The target is a bacterial FCP1 homology domain-containing protein, or possibly one domain of it. Its binding site consists mostly of loops, bordered by a helix.

Target sequence: MSDARRPRVLALDLESTLISNAVSQFARPGLASFLTWALAAFERVVLFTSVPEERATAILQLLISEGEAPPEAARIAYVQWSGRQKDLGFVRAAEVDEILLVDDQERYIVPEQRSQWVAIAEWDVPYAATDRELDRVRAVLEERLSGT

The starting design, a three-helix minibinder: MTQEELEEEFERARAEFEAAEREYDETGEPADVEERLQILERLAAAMRALKRPDDTELVRRINRFYARL

The predicted pose of the binder on its target:
């Protein structure tokens, strides 16, 4: 019997979580290492962002071309969604309790799905190179993967 | 590109941005959205190539100008 409630899908916000914003596109410290790990650890990694799909896809390709994301990041799919909150029901082929969402904004979290939210501090100006939030979040995700 | 070429591109991109920033500050009616995005993206790319994400003042000006789109 497979481990019940083991997360299968990691959903990631883009702006202020993985990168500075959609125009400057600075990679958060540790981004490449985090994505390399996440793509091996989860069955599927997806982008759940308010950045439009074409632009989000171009940003991922840019990160790969600049060495800030591993080549495997090309597999990260975009979540089609609408409305004011990031309802995990928009993630196809998975149940809500199989999905973890990393996002810096509490306002996007559907209250009934809060247990699936892994909070990350907003990466904001001065975009300090000493920021280690992706490392901290990885440790939290590792506990969720092993404890469930 | 050499370091000198990267720095020359950065200076050109910064000059273009500062001209657009000044025009907006003076008129309140910026260039069209696509042109403004191209100007910002050029400067950001030059900053990334020179590894200058910690130029805090310039990044704040970029973010402020972007927010006006």
């Amino acid at each position: 019997m497979s481990d019940a409630r083991r997360p299968r899908v990691l959903a990631l916000d883009l702006e202020s979580t993985l990168i500075s914003n959609a125009v400057s596109q600075f990679a958060r410290p540790g981004l490449a290492s985090f994505l390399t790990w996440a793509l091996a650890a989860f069955e599927r990694v997806v982008l759940f962002t308010s950045v439009p799909e074409e632009r989000a896809t171009a940003i991922l390709q840019l990160l790969i071309s600049e060495g800030e994301a591993p080549p495997e990041a090309a597999r990260i799919a975009y979540v089609q969604w609408s409305g004011r909150q990031k309802d995990l029901g928009f993630v196809r082929a998975a149940e809500v309790d199989e999905i973890l969402l990393v996002d810096d904004q509490e306002r996007y979290i559907v209250p009934e799905q809060r247990s699936q939210w892994v909070a990350i501090a907003e990466w904001d100006v001065p975009y300090a190179a000493t920021d280690r939030e992706l490392d901290r979040v990885r440790a939290v995700l590792e506990e969720r993967l092993s404890g469930t | 590109m050499t370091q000198e070429e990267l720095e020359e591109e950065f200076e050109r991109a910064r000059a273009e941005f500062e001209a657009a920033e000044r025009e907006y500050d003076e008129t309140g009616e910026p260039a069209d959205v696509e042109e403004r995005l191209q100007i910002l993206e050029r400067l950001a790319a030059a900053m990334r190539a020179l590894k200058r994400p910690d130029d805090t003042e310039l990044v704040r000006r970029i973010n402020r100008f972007y927010a006006r789109l």

The target's loops supply E15, N21 to F26 and D124 to Y127, and the helix supplies R55 and E66. Every structure here is computed, and every verdict on binding comes from a prediction about the interface, never a measurement.

## Positions 37 and 53

What does L37Y+P53E do, when binder L37 in helix 2 has no steady target contact and loop residue P53 rests against target F26? The mutant is predicted to bind better and becomes the parent sequence. Y37 reaches target V23 and R55, and E53 stays against F26, though binder M47 loses touch with that ring. The tyrosine plausibly covers more surface, but either replacement could be responsible.

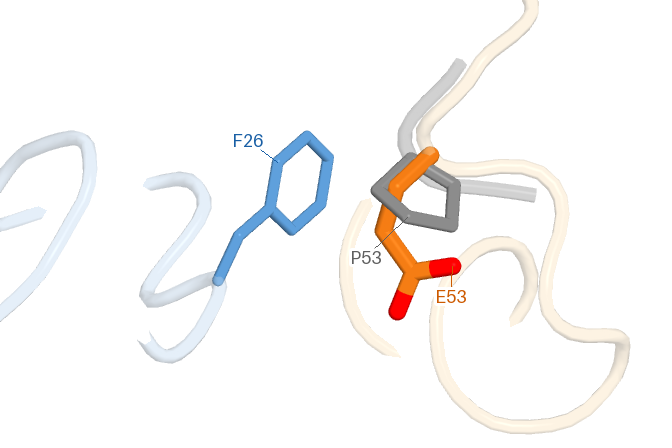
P53E beside target F26, with the old side chain gray, the new one orange and the target's residues blue. Only one of the repeated predictions is pictured each time, with dashes for its possible hydrogen bonds; only those that persist from model to model count as bonds in the text.

## Position 41

Binder E41 in helix 2 forms a salt bridge with target R55, so how does E41I fare? It is predicted to be beneficial and is carried forward. I41 only grazes target V23 and Q25, while binder Y37 gains a hydrogen bond to R55. An exposed salt bridge may be worth little, since water competes for both charges.

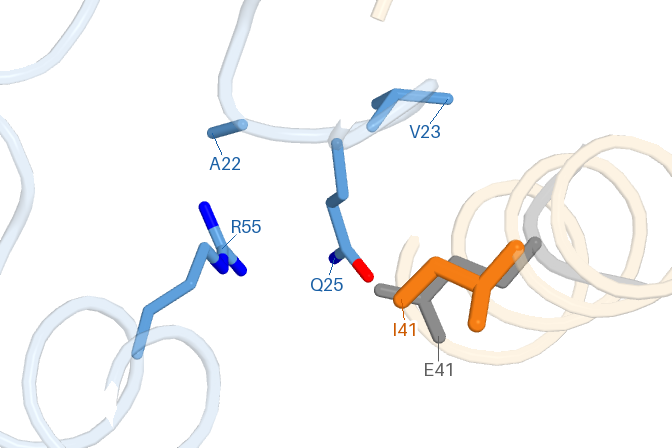
E41I with target A22, V23, Q25 and R55.

## Positions 37 and 66

Binder Y37 hydrogen-bonds to target R55 and the A22 backbone, and binder Y66 in helix 3 to target E15. Both lie against target V23, and Y66 also against N21. What follows from Y37Q+Y66E? The predicted effect is strongly negative, and the binder cannot be placed reliably. Losing both rings probably uncovers V23, and the new glutamate may repel target E15.

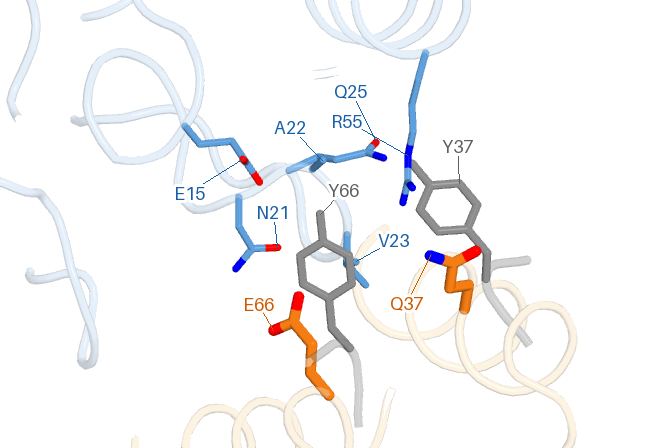
Y37Q+Y66E with target E15, N21, A22, V23, Q25 and R55.

## Position 59

What about V59I, where the binder's helix 3 valine nestles against target F26 and Y127? This mutant is predicted to bind worse. Isoleucine touches the same rings, so the contacts offer no explanation, though its extra carbon may crowd them.

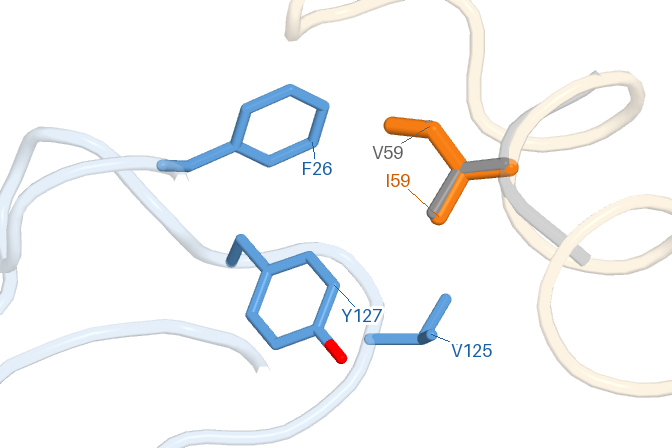
V59I with target F26, V125 and Y127.

## Positions 53 and 63

Binder E53 leans on target F26, and binder N63 in helix 3 hydrogen-bonds to target N21 and Y127. How does E53D+N63S compare? It is predicted to be highly deleterious. D53 still meets F26, but S63 merely brushes target N21, V125 and Y127. Serine is probably too short to make the hydrogen bonds, although the aspartate may share the blame.

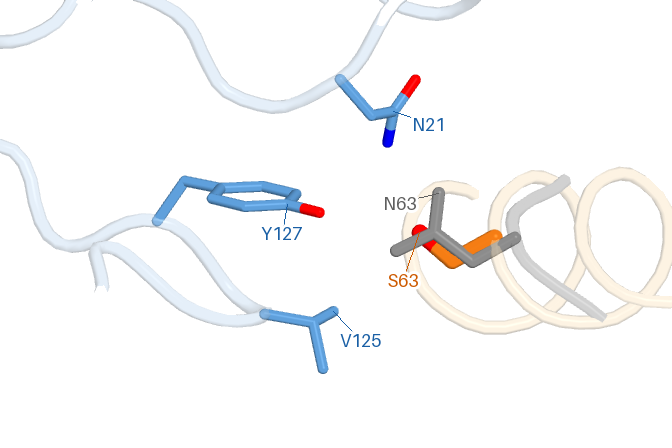
N63S with target N21, V125 and Y127.

## Position 63

And N63L, which puts a similarly sized, nonpolar side chain where the binder hydrogen-bonds to target N21 and Y127? The replacement is predicted to be harmful. Leucine makes only glancing contact, and binder Y66 also loses its hold on target E15 and N21. Taken with serine, this suggests that the position needs both reach and polar atoms.

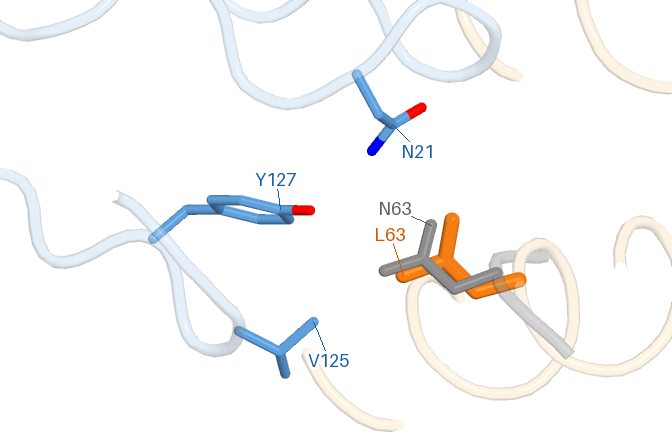
N63L with target N21, V125 and Y127.

## Positions 41 and 53

With binder I41 skimming target V23 and Q25, and binder E53 against target F26, what comes of I41S+E53L? The mutant is predicted to bind far worse. Both positions keep their neighbours, but binder Y37 loses its hydrogen bond to target R55. Serine may weaken helix 2, or leucine may suit the loop poorly; the pair cannot separate these possibilities.

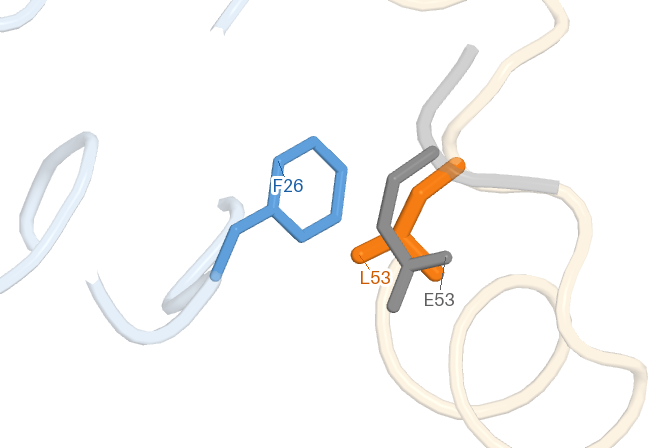
E53L beside target F26.

## An amide at 53

What happens with E53N alone, a shorter, uncharged residue for the binder glutamate touching target F26? The predicted effect is negative. N53 preserves that contact, while the hydrogen bond from binder Y37 to target R55 disappears. The cause is unclear, since that bond lies elsewhere in the interface.

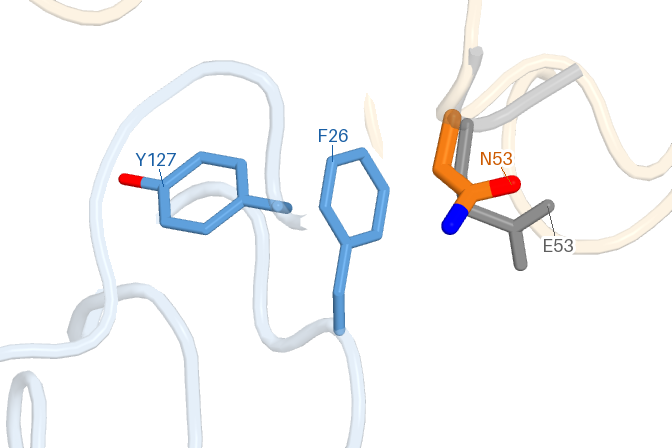
E53N with target F26 and Y127.

## A hydroxyl at 53

How does E53T do at the same binder position next to target F26? It is predicted to be neutral, and the parent sequence stays. T53 touches F26, and the bond from binder Y37 to target R55 vanishes again. Neither that loss nor the missing charge therefore seems enough to explain the asparagine result; local loop shape may matter more.

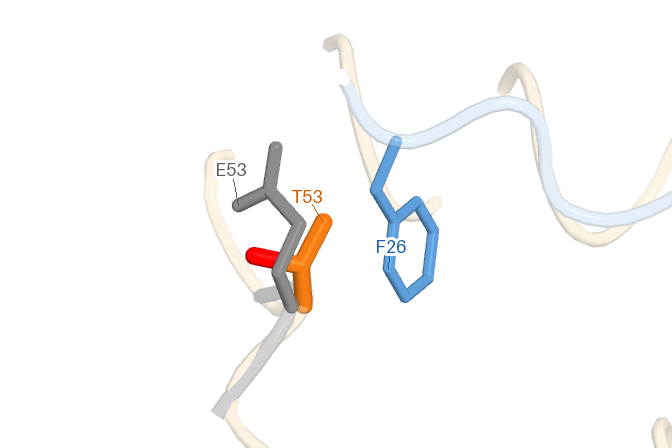
E53T beside target F26.

## Positions 44 and 48

In binder helix 2, A44 sits against target S24. Binder R48 hydrogen-bonds to the S24 backbone, lies along target Q25 and F26, and forms a salt bridge with target E66. What does A44Y+R48H bring? It is predicted to be very harmful. Y44 touches S24 and F26, but H48 has no lasting contact, and binder T56 and V59 lose target P126 and F26, respectively. Histidine lacks arginine's reach and dependable charge, and tyrosine may wedge the surfaces apart.

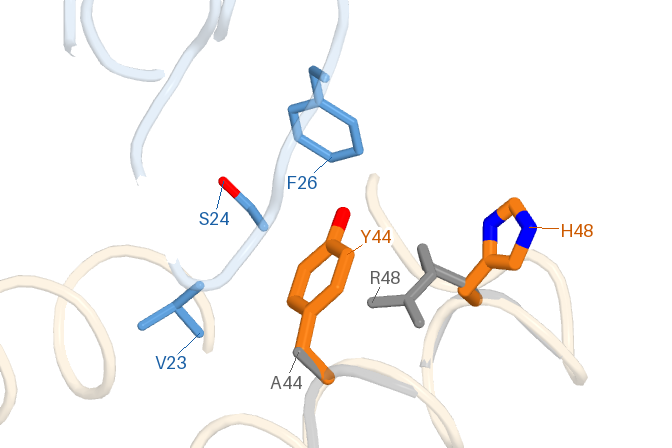
A44Y+R48H with target V23, S24 and F26, the old binder laid onto the new pose.

## Positions 34 and 40

Also in binder helix 2, E34 lightly touches target R55 and L40 presses on target V23. Where does E34M+L40Q lead? Binding is predicted to be much worse, with no trustworthy placement of the binder. Glutamine probably makes a poor partner for valine, and methionine gives up a negative charge near R55; either could matter.

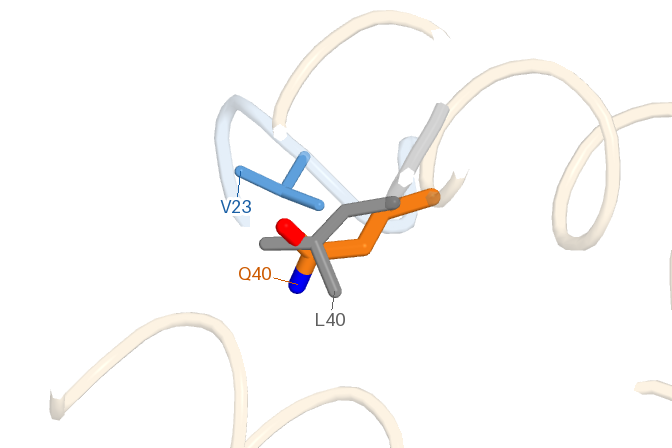
L40Q beside target V23.

## Positions 16 and 44

Binder E16 in helix 1 has no steady target contact, while binder A44 meets target S24. What is the effect of E16R+A44G? The pair is predicted to be helpful, and this mutant becomes the parent sequence. R16 remains out of contact, and G44 lightly touches target V23, S24 and F26. Binder M47 regains F26 and binder Y66 settles against target E15, though the Y37 bond to target R55 and the T56 contact with target P126 go. Glycine may let the helix sit closer, but the charge reversal could also contribute.

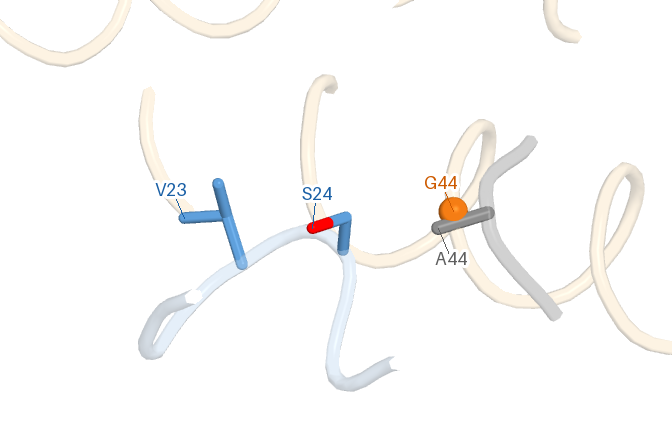
A44G with target V23 and S24.

## Positions 14 and 51

Neither binder R14 in helix 1 nor loop residue K51 steadily touches the target, so what does R14L+K51G do? It is predicted to be harmless but no gain, and is not kept. Both positions stay out of contact, and binder M47 slips off target F26. These positive charges appear dispensable.

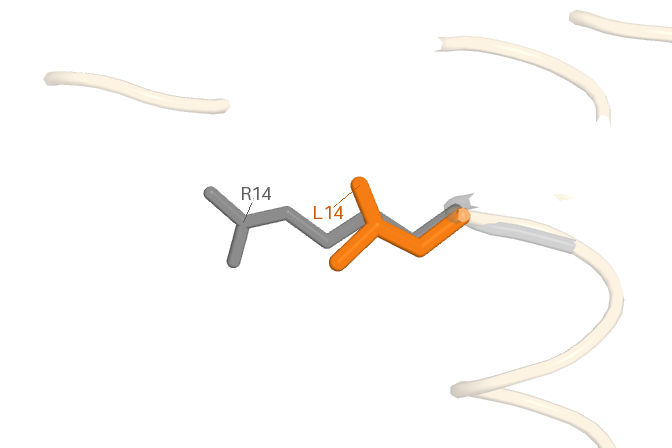
R14L, with no target residue close enough to draw.

## Positions 14 and 54

Binder loop residue D54, like R14, lacks a steady target contact. What about R14L+D54G? This mutant is predicted to bind far worse, and its position on the target becomes uncertain. Since R14L was tolerated in the previous mutant, suspicion falls on D54G. Aspartate can cap the start of a helix, so D54 may stabilize helix 3, though the contacts cannot show this.

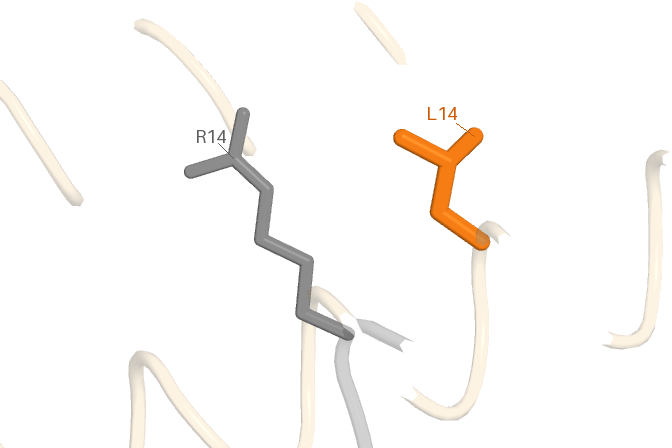
R14L with the mutant laid onto the earlier design's pose, and no target residue close enough to draw.

## Positions 6 and 59

Binder L6 in helix 1 has no regular target partner, whereas binder V59 lies against target F26 and Y127. How does L6A+V59N fare? The predicted effect is negligible, and the parent sequence is retained. A6 stays out of contact, N59 meets both rings, and binder T56 picks up target V125. Compactness may count for more than hydrophobicity here, although isoleucine was tried in an earlier parent sequence.

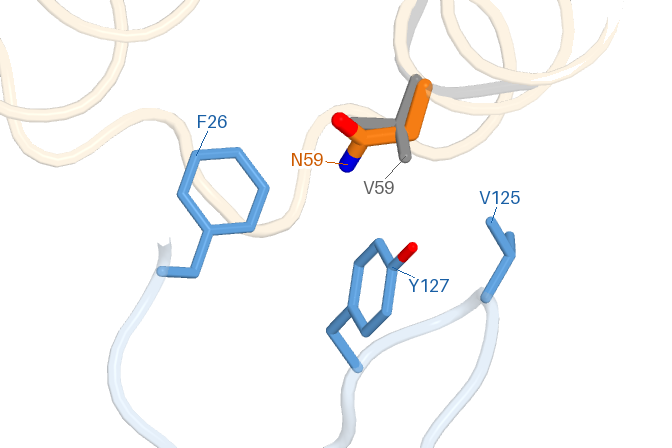
V59N with target F26, V125 and Y127.

## Positions 14 and 59

What does R14L+V59N give, changing the binder's non-contacting arginine and its valine beside target F26 and Y127? It is predicted to be neutral and is not carried forward. L14 makes no steady contact, N59 keeps both rings, and binder T56 again reaches target V125. This supports the inference that position 59 accepts a compact polar residue.

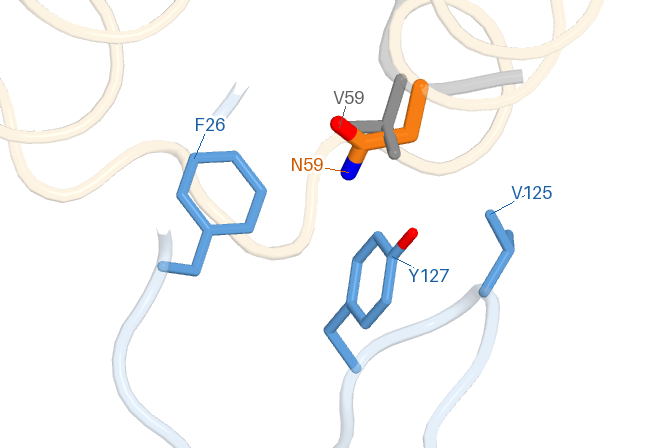
V59N, here paired with R14L, with target F26, V125 and Y127.

## What this target wants

The best design carries E16R+L37Y+E41I+A44G+P53E and is predicted to bind far better than the start, with a confidently modelled interface.

Final sequence: MTQEELEEEFERARARFEAAEREYDETGEPADVEERYQILIRLGAAMRALKREDDTELVRRINRFYARL

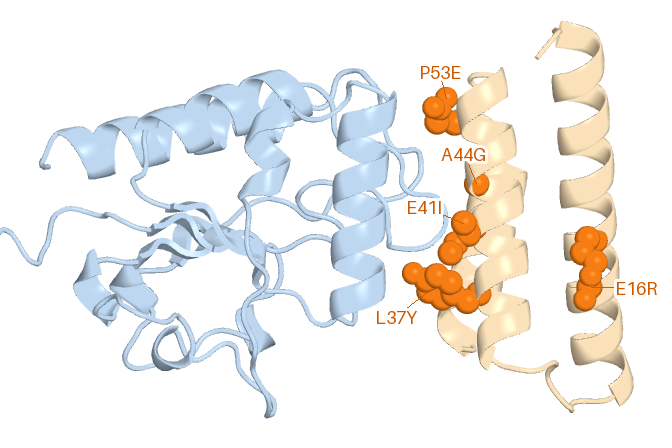
The final complex, target pale blue and binder pale orange, with side chains that differ from the start as orange spheres.

The predictions favor nonpolar and aromatic cover for target V23, supplied by binder Y37, L40, I41 and Y66. The tyrosines add hydrogen bonds, Y37 to the target's A22 backbone and Y66 to target E15. Binder E34 pairs with target R55 in the final model, while isoleucine is preferred to glutamate at binder 41.

They also favor long, charged R48 on the binder, linking the target's S24 backbone and E66, and the amide of binder N63, bridging target N21 and Y127. Binder M47, E53 and V59 surround target F26, and binder R60 rests on target V125. Binder position 53 takes glutamate or threonine, 59 takes valine or asparagine, and 44 probably suits a very small residue.

They disfavor the binder replacements N63L, V59I and E53N. Evidence from paired replacements also warns against polar substitutes around target V23, bulk at binder 44, shortening binder R48 or N63, and removing binder D54, even though it has no steady contact with the target.